# Fitting a minibinder to a short-chain dehydrogenase

This site on a short-chain dehydrogenase from Actinomycetota poses a mixed chemical problem. Exposed leucines and aromatic rings lie beside a cluster of arginines, so a partner faces both greasy surface and positive charge. The 67-residue binder meets it with two helices and a connecting loop. All structures and effects described here are computational predictions of the interface, not measurements.

Target: MDAGRGEGVRRGIGGNHIGDDVGVPPSRTDEGDVTMRLAGARVLITGASSGIGAATARAMTEVGARVVLSGRDRERLEAVASETGGQALTCDLTTDVAGLAERAGTVDVLVCNAGTGWAGPFATMPDETVEHMVACNLTAPIRLTRSLLPAMIERGRGHLVFVASIAGAVGVRDEAVYAATKAGLLVFAESLRYELRGIGVSVVLPGVVDTPFFERRGAPYTRRWPVPIPAERVARAVVAAVEHGRPETYAPGWLRLPARLKGAVPGPFRALAGVFGRQ

Starting binder: SELAQWQALKAATDSLKADFLADPEAFNQGDDPKNWKQEHLDFFDFMEKPLDQWYPIILKKLAEAAQ

This is the structural model for those sequences.
């Protein structure tokens, strides 16, 4: 068994073995955050046909990245590809992660955004919906990362972005499985961050976003507050996370406040959430 | 007790607001160049509003339980 964590530190040099310090020389930061210039970078975006994924494709193109777009809806995906000059790769991530990884080629930035939702009492959730959601929201991004990460380590260049959710940080009534899948991404990313050097790992935690996601889950968002934000704000947060090497970013940014309150005073936070969750 | 939990949550919220007011830029995450400060203040206002609504109810329930 290898002696402890952190064996063999080598900063700023690419070509390290998996599990050793792996470095693309940082562009800048005094805190040791890994940043990446996006001009000319190849960015693979899953769930890119609509919503946050499509907005992210546009935002990445605006900063000079070359986008590779994955999604199930061929027509919508090709429309985004035409708009961005990107490459459309139609696939079902629950069955064909390996094929996507091969067709994507070199990937500098992976944005794992594809996902499904479901809202309602957990006891009423169909078994096949549970299985599909876990496969799409958690298994697929893990497997896609496993497929792409070795080449990133070998090149000494890469950035992983997981579009999670505030639901994964604090839990949300009637969204238990969704929240579990998004919490899984948070911990997965944190574990990878401990292993990697020179490869960036970011999680983005959106709140309520004005996209077709709520219609597709079959339960509309009916609260007056928090007010839904446009997908473009999430996309801006994704771009900023890569460029500035941020390990964790909330969109809207104020969502970090309730997450910190849960961490600091979980009992009191749970009590308040229980009262308002019954609404 | 429910009152103690509300008091602890209020103290934590007040502490977080003080940190924000002392250095708002530390809370800027780049998602909204124009309105991010006000959105943080709106969250603090929201937290204070529920306490105003629920504090009298909690006191009434505690008084009923003591009978």
């Amino acid at each position: 068994m290898d002696a402890g964590r952190g064996e063999g530190v080598r900063r700023g040099i690419g070509g390290n073995h998996i599990g050793d310090d792996v470095g693309v020389p940082p562009s800048r930061t005094d805190e040791g955050d890994v940043t990446m210039r996006l001009a000319g970078a190849r960015v693979l975006i899953t769930g890119a046909s609509s919503g946050i994924g499509a907005a992210t494709a546009r935002a990445m193109t605006e900063v000079g990245a070359r986008v590779v777009l994955s999604g199930r809806d061929r027509e919508r995906l090709e429309a985004v590809a035409s708009e961005t000059g990107g490459q459309a790769l139609t696939c079902d991530l629950t069955t064909d992660v390996a094929g996507l990884a091969e067709r994507a080629g070199t990937v500098d930035v992976l944005v794992c955004n594809a996902g499904t939702g479901w809202a309602g009492p957990f006891a009423t959730m169909p078994d096949e919906t549970v299985e599909h959601m876990v496969a799409c929201n958690l298994t697929a991004p893990i497997r896609l990362t496993r497929s792409l990460l070795p080449a990133m380590i070998e090149r000494g260049r890469g950035h992983l972005v997981f579009v999670a959710s505030i639901a994964g940080a604090v839990g949300v009534r009637d969204e238990a499985v969704y929240a579990a899948t998004k919490a899984g991404l948070l911990v997965f990313a944190e574990s990878l961050r401990y292993e990697l050097r020179g490869i960036g790992v970011s999680v983005v935690l959106p709140g309520v976003v004005d996209t077709p996601f709520f219609e597709r889950r079959g339960a509309p968002y009916t609260r007056r507050w928090p007010v839904p934000i446009p997908a473009e704000r999430v996309a801006r947060a994704v771009v900023a996370a890569v460029e500035h090497g941020r390990p964790e970013t909330y969109a809207p940014g104020w969502l970090r406040l309730p997450a910190r309150l849960k961490g600091a005073v979980p009992g009191p936070f749970r009590a308040l959430a229980g009262v308002f969750g019954r609404q | 007790s429910e009152l103690a939990q509300w008091q602890a949550l209020k103290a934590a919220t007040d502490s977080l607001k003080a940190d924000f007011l002392a250095d708002p830029e530390a809370f800027n995450q780049g998602d909204d160049p124009k309105n991010w400060k006000q959105e943080h203040l709106d969250f603090f206002d929201f937290m204070e509003k529920p306490l105003d609504q629920w504090y009298p109810i909690i006191l009434k329930k505690l008084a009923e339980a003591a009978q």

Each mutant is made from, and compared with, the template, meaning the best design so far. Residues numbered above 200 belong to the target, and all others to the binder.

## The loop and its flanking helices

Asp32His replaces a loop carboxylate that forms a salt bridge with target Arg233. Predicted binding is essentially unchanged, and the template stays. His32 makes no steady contact, while neighboring Pro33 settles against Arg233. The bridge seems dispensable, perhaps because binder Asp31 and Glu39 also pair with that arginine.

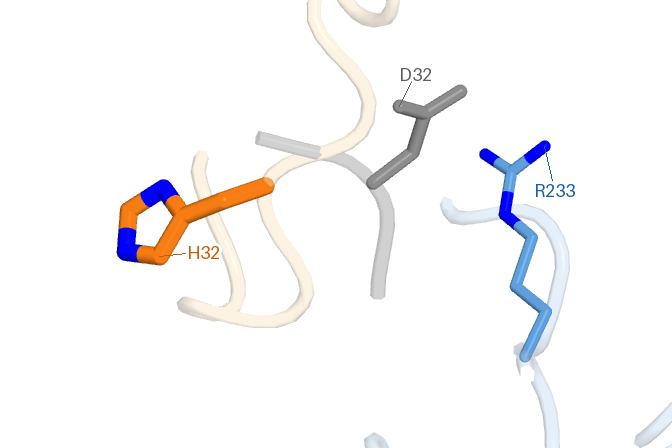
Asp32His beside target Arg233, with the old side chain gray, the new one orange and target residues blue. Throughout, dashed lines are the polar contacts of just the one model drawn; only those that persist from model to model count as bonds in the text.

Leu16Val shortens a helix 1 side chain that rests on target Leu257 and Leu261. The modelled interaction gets weaker, and Leu16 is kept. The mutant has no reliable docked structure, so the reason is uncertain, but valine probably reaches this leucine pair less well and is also less suited to a helix.

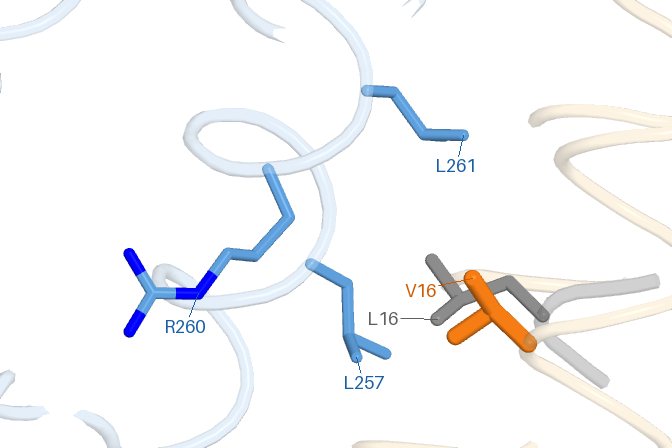
Leu16Val with target Leu257, Arg260 and Leu261.

The next mutant combines Gly30Ala, Asp31Arg, Glu39Lys and Phe43Met. Gly30 grazes target Arg236 and Arg246, both acids pair with Arg233, and Phe43 in helix 2 covers Trp254, Leu257, Pro258 and Leu261. The predicted effect is strongly negative, and the mutant is dropped. No binding mode is predicted with confidence. Reversing two charges beside Arg233 plausibly causes repulsion, although the loss of the ring or the flexible glycine could also matter.

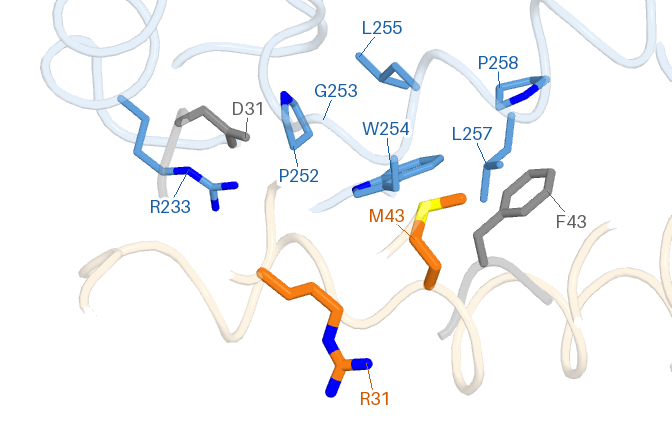
Asp31Arg and Phe43Met, laid onto the template's pose, near target Arg233, Trp254 and Leu257.

Asp32Pro puts a rigid ring in place of the acid that pairs with target Arg233. It makes no appreciable difference to predicted binding and is not adopted. Pro32 has no lasting contact, Pro33 leans on Arg233, and Asp31 switches its salt bridge to Arg236. As with histidine, the loop appears able to rearrange around the loss.

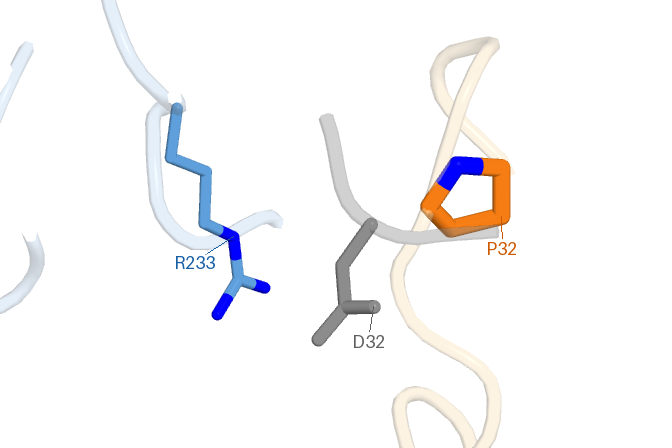
Asp32Pro beside target Arg233.

Gln29Met, Asp31Lys, Glu39Asn and Phe43Trp come together. Gln29 hydrogen-bonds to target Arg246 and the backbone of Tyr250 and Gly253, the acids engage Arg233, and Phe43 lies on the patch around Trp254. Predicted binding is much weaker, so the template stands. Without a trustworthy model of the complex, the causes are guesses: methionine lacks glutamine's amide, lysine faces like charges, asparagine cannot form a salt bridge, and tryptophan may be too bulky.

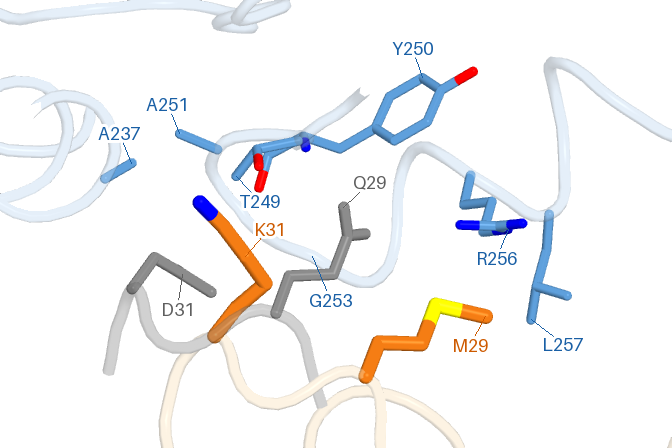
Asp31Lys and Gln29Met near target Thr249, Tyr250, Gly253 and Arg256.

Pro33Asp changes a loop residue that only brushes target Arg236. The substitution is predicted to stabilize the complex and enters the template. Asp33 forms a salt bridge with Arg233, and Asp32 gains one with Arg236. Extra negative charge among the arginines apparently outweighs the hydrogen bonds lost at Ala26 and Gln29.

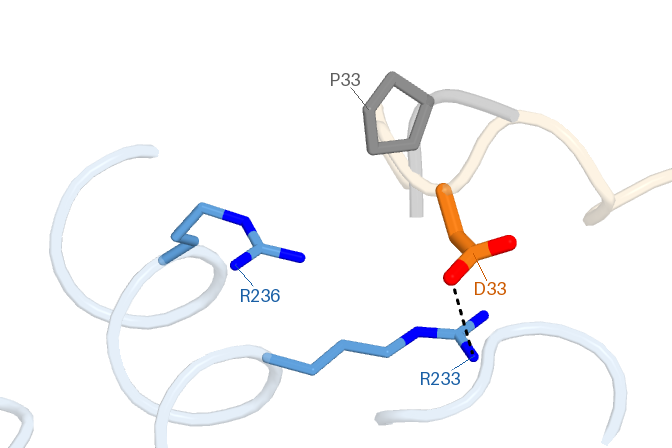
Pro33Asp with target Arg233 and Arg236.

Ser15Ala, Phe27Tyr, Asn28Asp and Pro56Ala are tried as a group. Of the old residues, only Phe27 in the loop touches the target steadily, at Leu257. Predicted binding is greatly improved, and all four are carried forward. Tyr27 keeps Leu257, lies against Arg256 and hydrogen-bonds to Arg260 and, through backbone, to Arg256, while Gln29 gains hydrogen bonds to Thr249 and Tyr250. A ring with a polar tip suits this border between leucine and arginine. The other three make no steady contact, but the alanines may firm up the helices and Asp28 adds complementary charge, so the credit cannot be assigned.

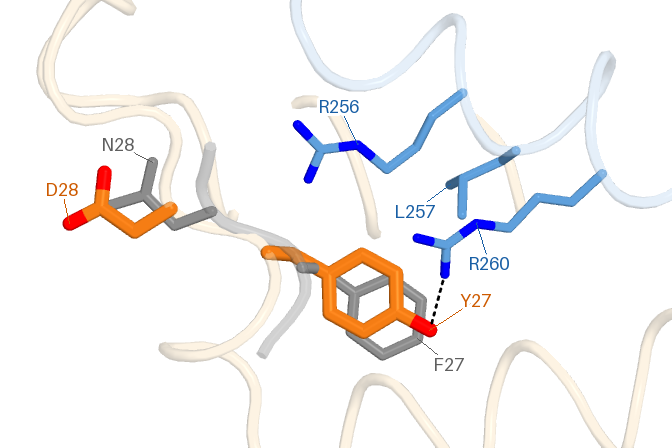
Phe27Tyr and Asn28Asp near target Arg256, Leu257 and Arg260.

## Helix 2 and the Phe276 patch

Pro50Arg replaces a proline in helix 2 that touches target Phe276. The modelled interaction gets stronger, and Arg50 joins the template. The arginine lies against both Leu272 and Phe276, and binder Met47 also contacts Leu272. No salt bridge appears, so the gain likely comes from the long side chain covering nonpolar surface, or from relieving the helix of a proline.

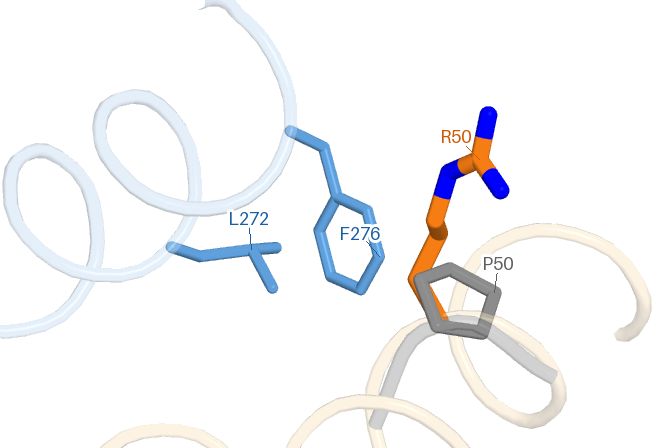
Pro50Arg against target Leu272 and Phe276.

## The leucine-rich face and its charged rim

Leu16Val returns alongside Asp31Glu, Glu39His and Phe43His. Leu16 and Phe43 share target Leu257 and Leu261, Asp31 now pairs with Arg246, and Glu39 with Arg233. The set is predicted to destabilize the complex severely and is discarded. Val16 hardly reaches its leucines, His43 loses Leu261, His39 only skims Trp254, and Glu31 shifts to Pro252 and Gly253. Thinner packing and lost salt bridges probably add up, despite a new bridge from binder Asp19 to Arg260.

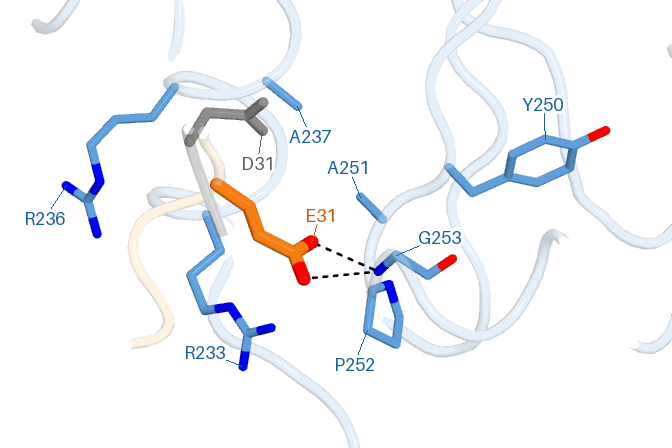
Asp31Glu among target Arg233, Arg236, Pro252 and Gly253.

Ala8Gly, Leu9Met, Phe43Tyr and Phe46Glu alter both helices. Ala8 touches target Pro268, Leu9 touches Pro268 and Leu272, Phe43 covers the Trp254 patch, and Phe46 meets Trp225. Predicted binding stays about level, as does the template's sequence. Gly8 nearly loses contact, but Met9 extends to Leu261 and Phe269, Tyr43 adds Trp225, and Glu46 still rests on Trp225. Gains and losses may cancel, or each change may be mild.

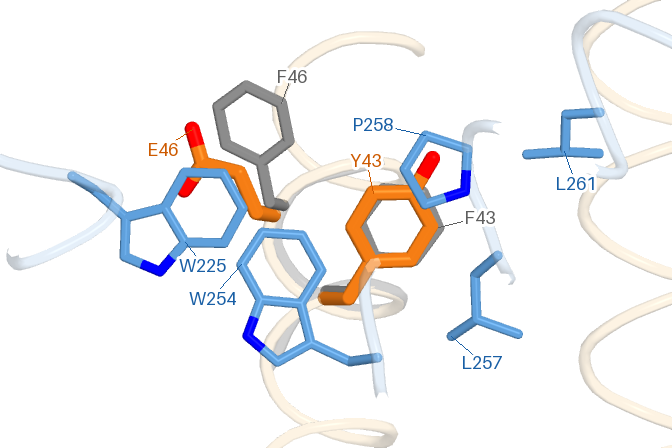
Phe43Tyr and Phe46Glu with target Trp225, Trp254, Leu257 and Leu261.

Next are Ala15Ser, Tyr27Phe, Asp28Gln and Gln29Glu. Ala15 and Asp28 have no steady partner, Tyr27 engages target Arg256, Leu257 and Arg260, and Gln29 bonds to Arg246, Thr249, Tyr250 and Arg256. The predicted effect is roughly neutral, and none is retained. Phe27 keeps only Leu257, while Glu29 trades the hydrogen bonds for a salt bridge with Arg256. That bridge may compensate, or the tyrosine hydroxyl may matter less than its contacts suggest.

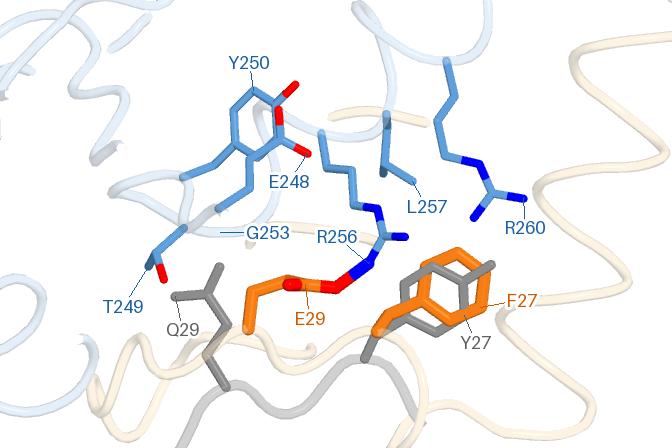
Gln29Glu and Tyr27Phe near target Thr249, Arg256, Leu257 and Arg260.

Another mutant carries Glu2Lys, Leu9Tyr, Gln29Glu and Phe44Arg. Glu2 grazes target Val275, Leu9 sits on Pro268 and Leu272, Gln29 holds its hydrogen-bond network, and Phe44 contacts Leu257. Predicted binding is sharply reduced, leaving the template in place. The prediction yields no dependable arrangement of the chains. Since Glu29 was tolerated in the previous combination, likelier culprits are a charge at position 44 against Leu257 and a bulky ring at position 9.

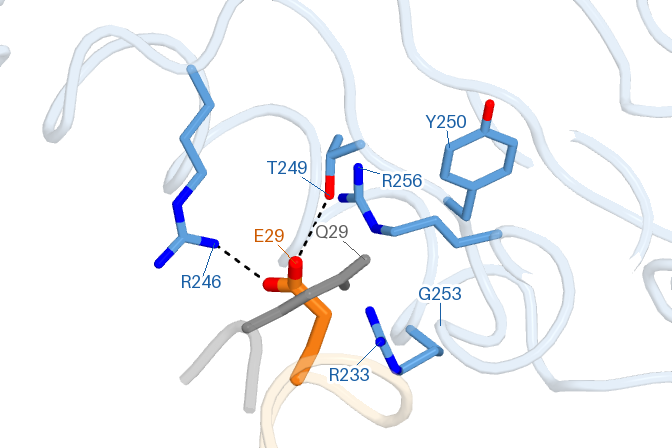
Gln29Glu near target Arg246, Thr249, Tyr250 and Arg256.

## Around Pro268 and the arginine cluster

Ala8Arg lengthens a helix 1 residue that touches target Pro268. Predicted binding is about the same, and Ala8 remains. Arg8 contacts that proline and finds no new partner, suggesting an edge position where extra length buys little.

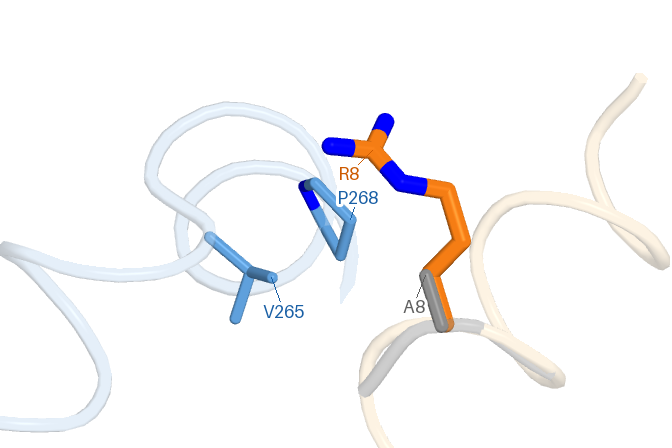
Ala8Arg near target Val265 and Pro268.

Asp31Glu is now tested alone. Asp31 contacts target Arg236, Ala237 and Ala240 and forms a salt bridge with Arg246. The modelled interaction holds steady, and the template keeps aspartate. Glu31 pairs with Arg233 instead, so charge seems to count for more here than the exact partner. This also makes Glu31 an unlikely sole cause of the loss in the earlier mutant that contained it.

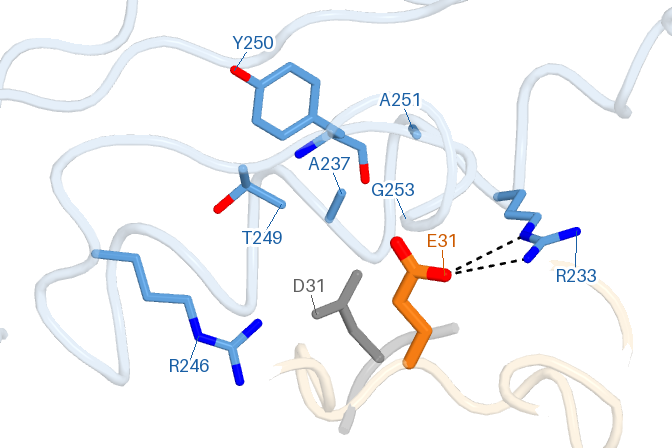
Asp31Glu between target Arg233 and Arg246.

Leu9Asn, Gln29Glu, Asp33Tyr and Phe46Tyr are combined. Leu9 covers target Pro268 and Leu272, Gln29 bonds to residues around Thr249, Asp33 now bridges Arg233 and Arg236, and Phe46 touches Trp225. The predicted effect is negative, and the mutant is set aside. Asn9 hydrogen-bonds to the Pro268 backbone but loses Leu272, and Tyr33 rests on Arg233 without salt bridges. Glu29 keeps most of its partners and Tyr46 keeps Trp225, so positions 9 and 33 are the more probable causes.

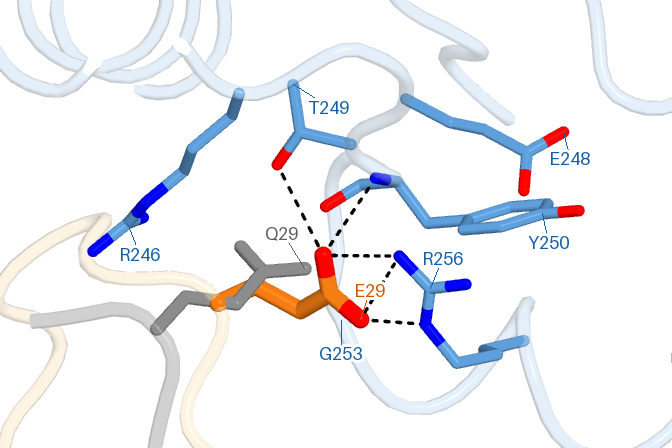
Gln29Glu near target Arg246, Thr249, Tyr250 and Arg256.

## What the target wants

The best design is the template reached with Pro50Arg, which also carries Ser15Ala, Phe27Tyr, Asn28Asp, Pro33Asp and Pro56Ala. Its interface is modelled with confidence, and its predicted binding is far stronger than that of the starting binder.

Final binder: SELAQWQALKAATDALKADFLADPEAYDQGDDDKNWKQEHLDFFDFMEKRLDQWYAIILKKLAEAAQ

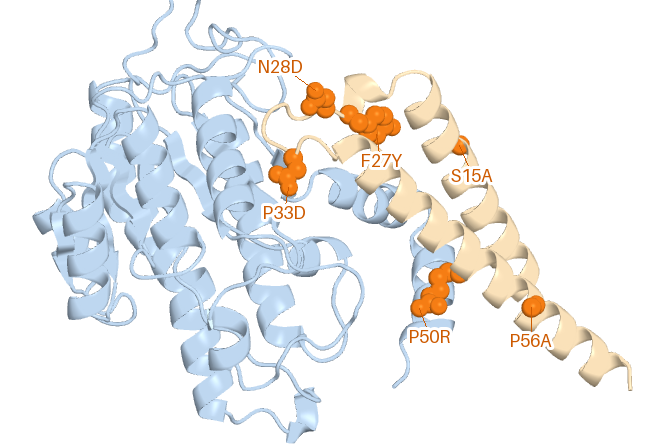
The final complex, with the target pale blue, the binder pale orange and side chains that differ from the start as orange spheres.

The predictions favor an acidic loop facing target Arg233, Arg236 and Arg246. Asp33 helps on its own, position 31 accepts either acid, and Glu39 adds a salt bridge from helix 2, whereas Asp32 is replaceable in the starting design. Nearby, they favor an aromatic ring at 27 against Leu257, and glutamine or glutamate at 29 toward Arg256.

On the helices, they favor substantial nonpolar side chains: Leu16, Phe43 and Phe44 over the surface around target Leu257, and leucine or perhaps methionine at 9 over Pro268 and Leu272. Position 43 also appears to tolerate tyrosine. Arg50 does better than proline at Leu272 and Phe276, a patch also covered by binder Trp54, which is never varied. Positions 8 and 46 look permissive.

The clearest thing to avoid is shortening Leu16 to valine. Positive charge at 31 or 39, loss of the acid at 33, and polar replacements at 9 or 44 also accompany weaker predicted binding, though only in mutants with several substitutions.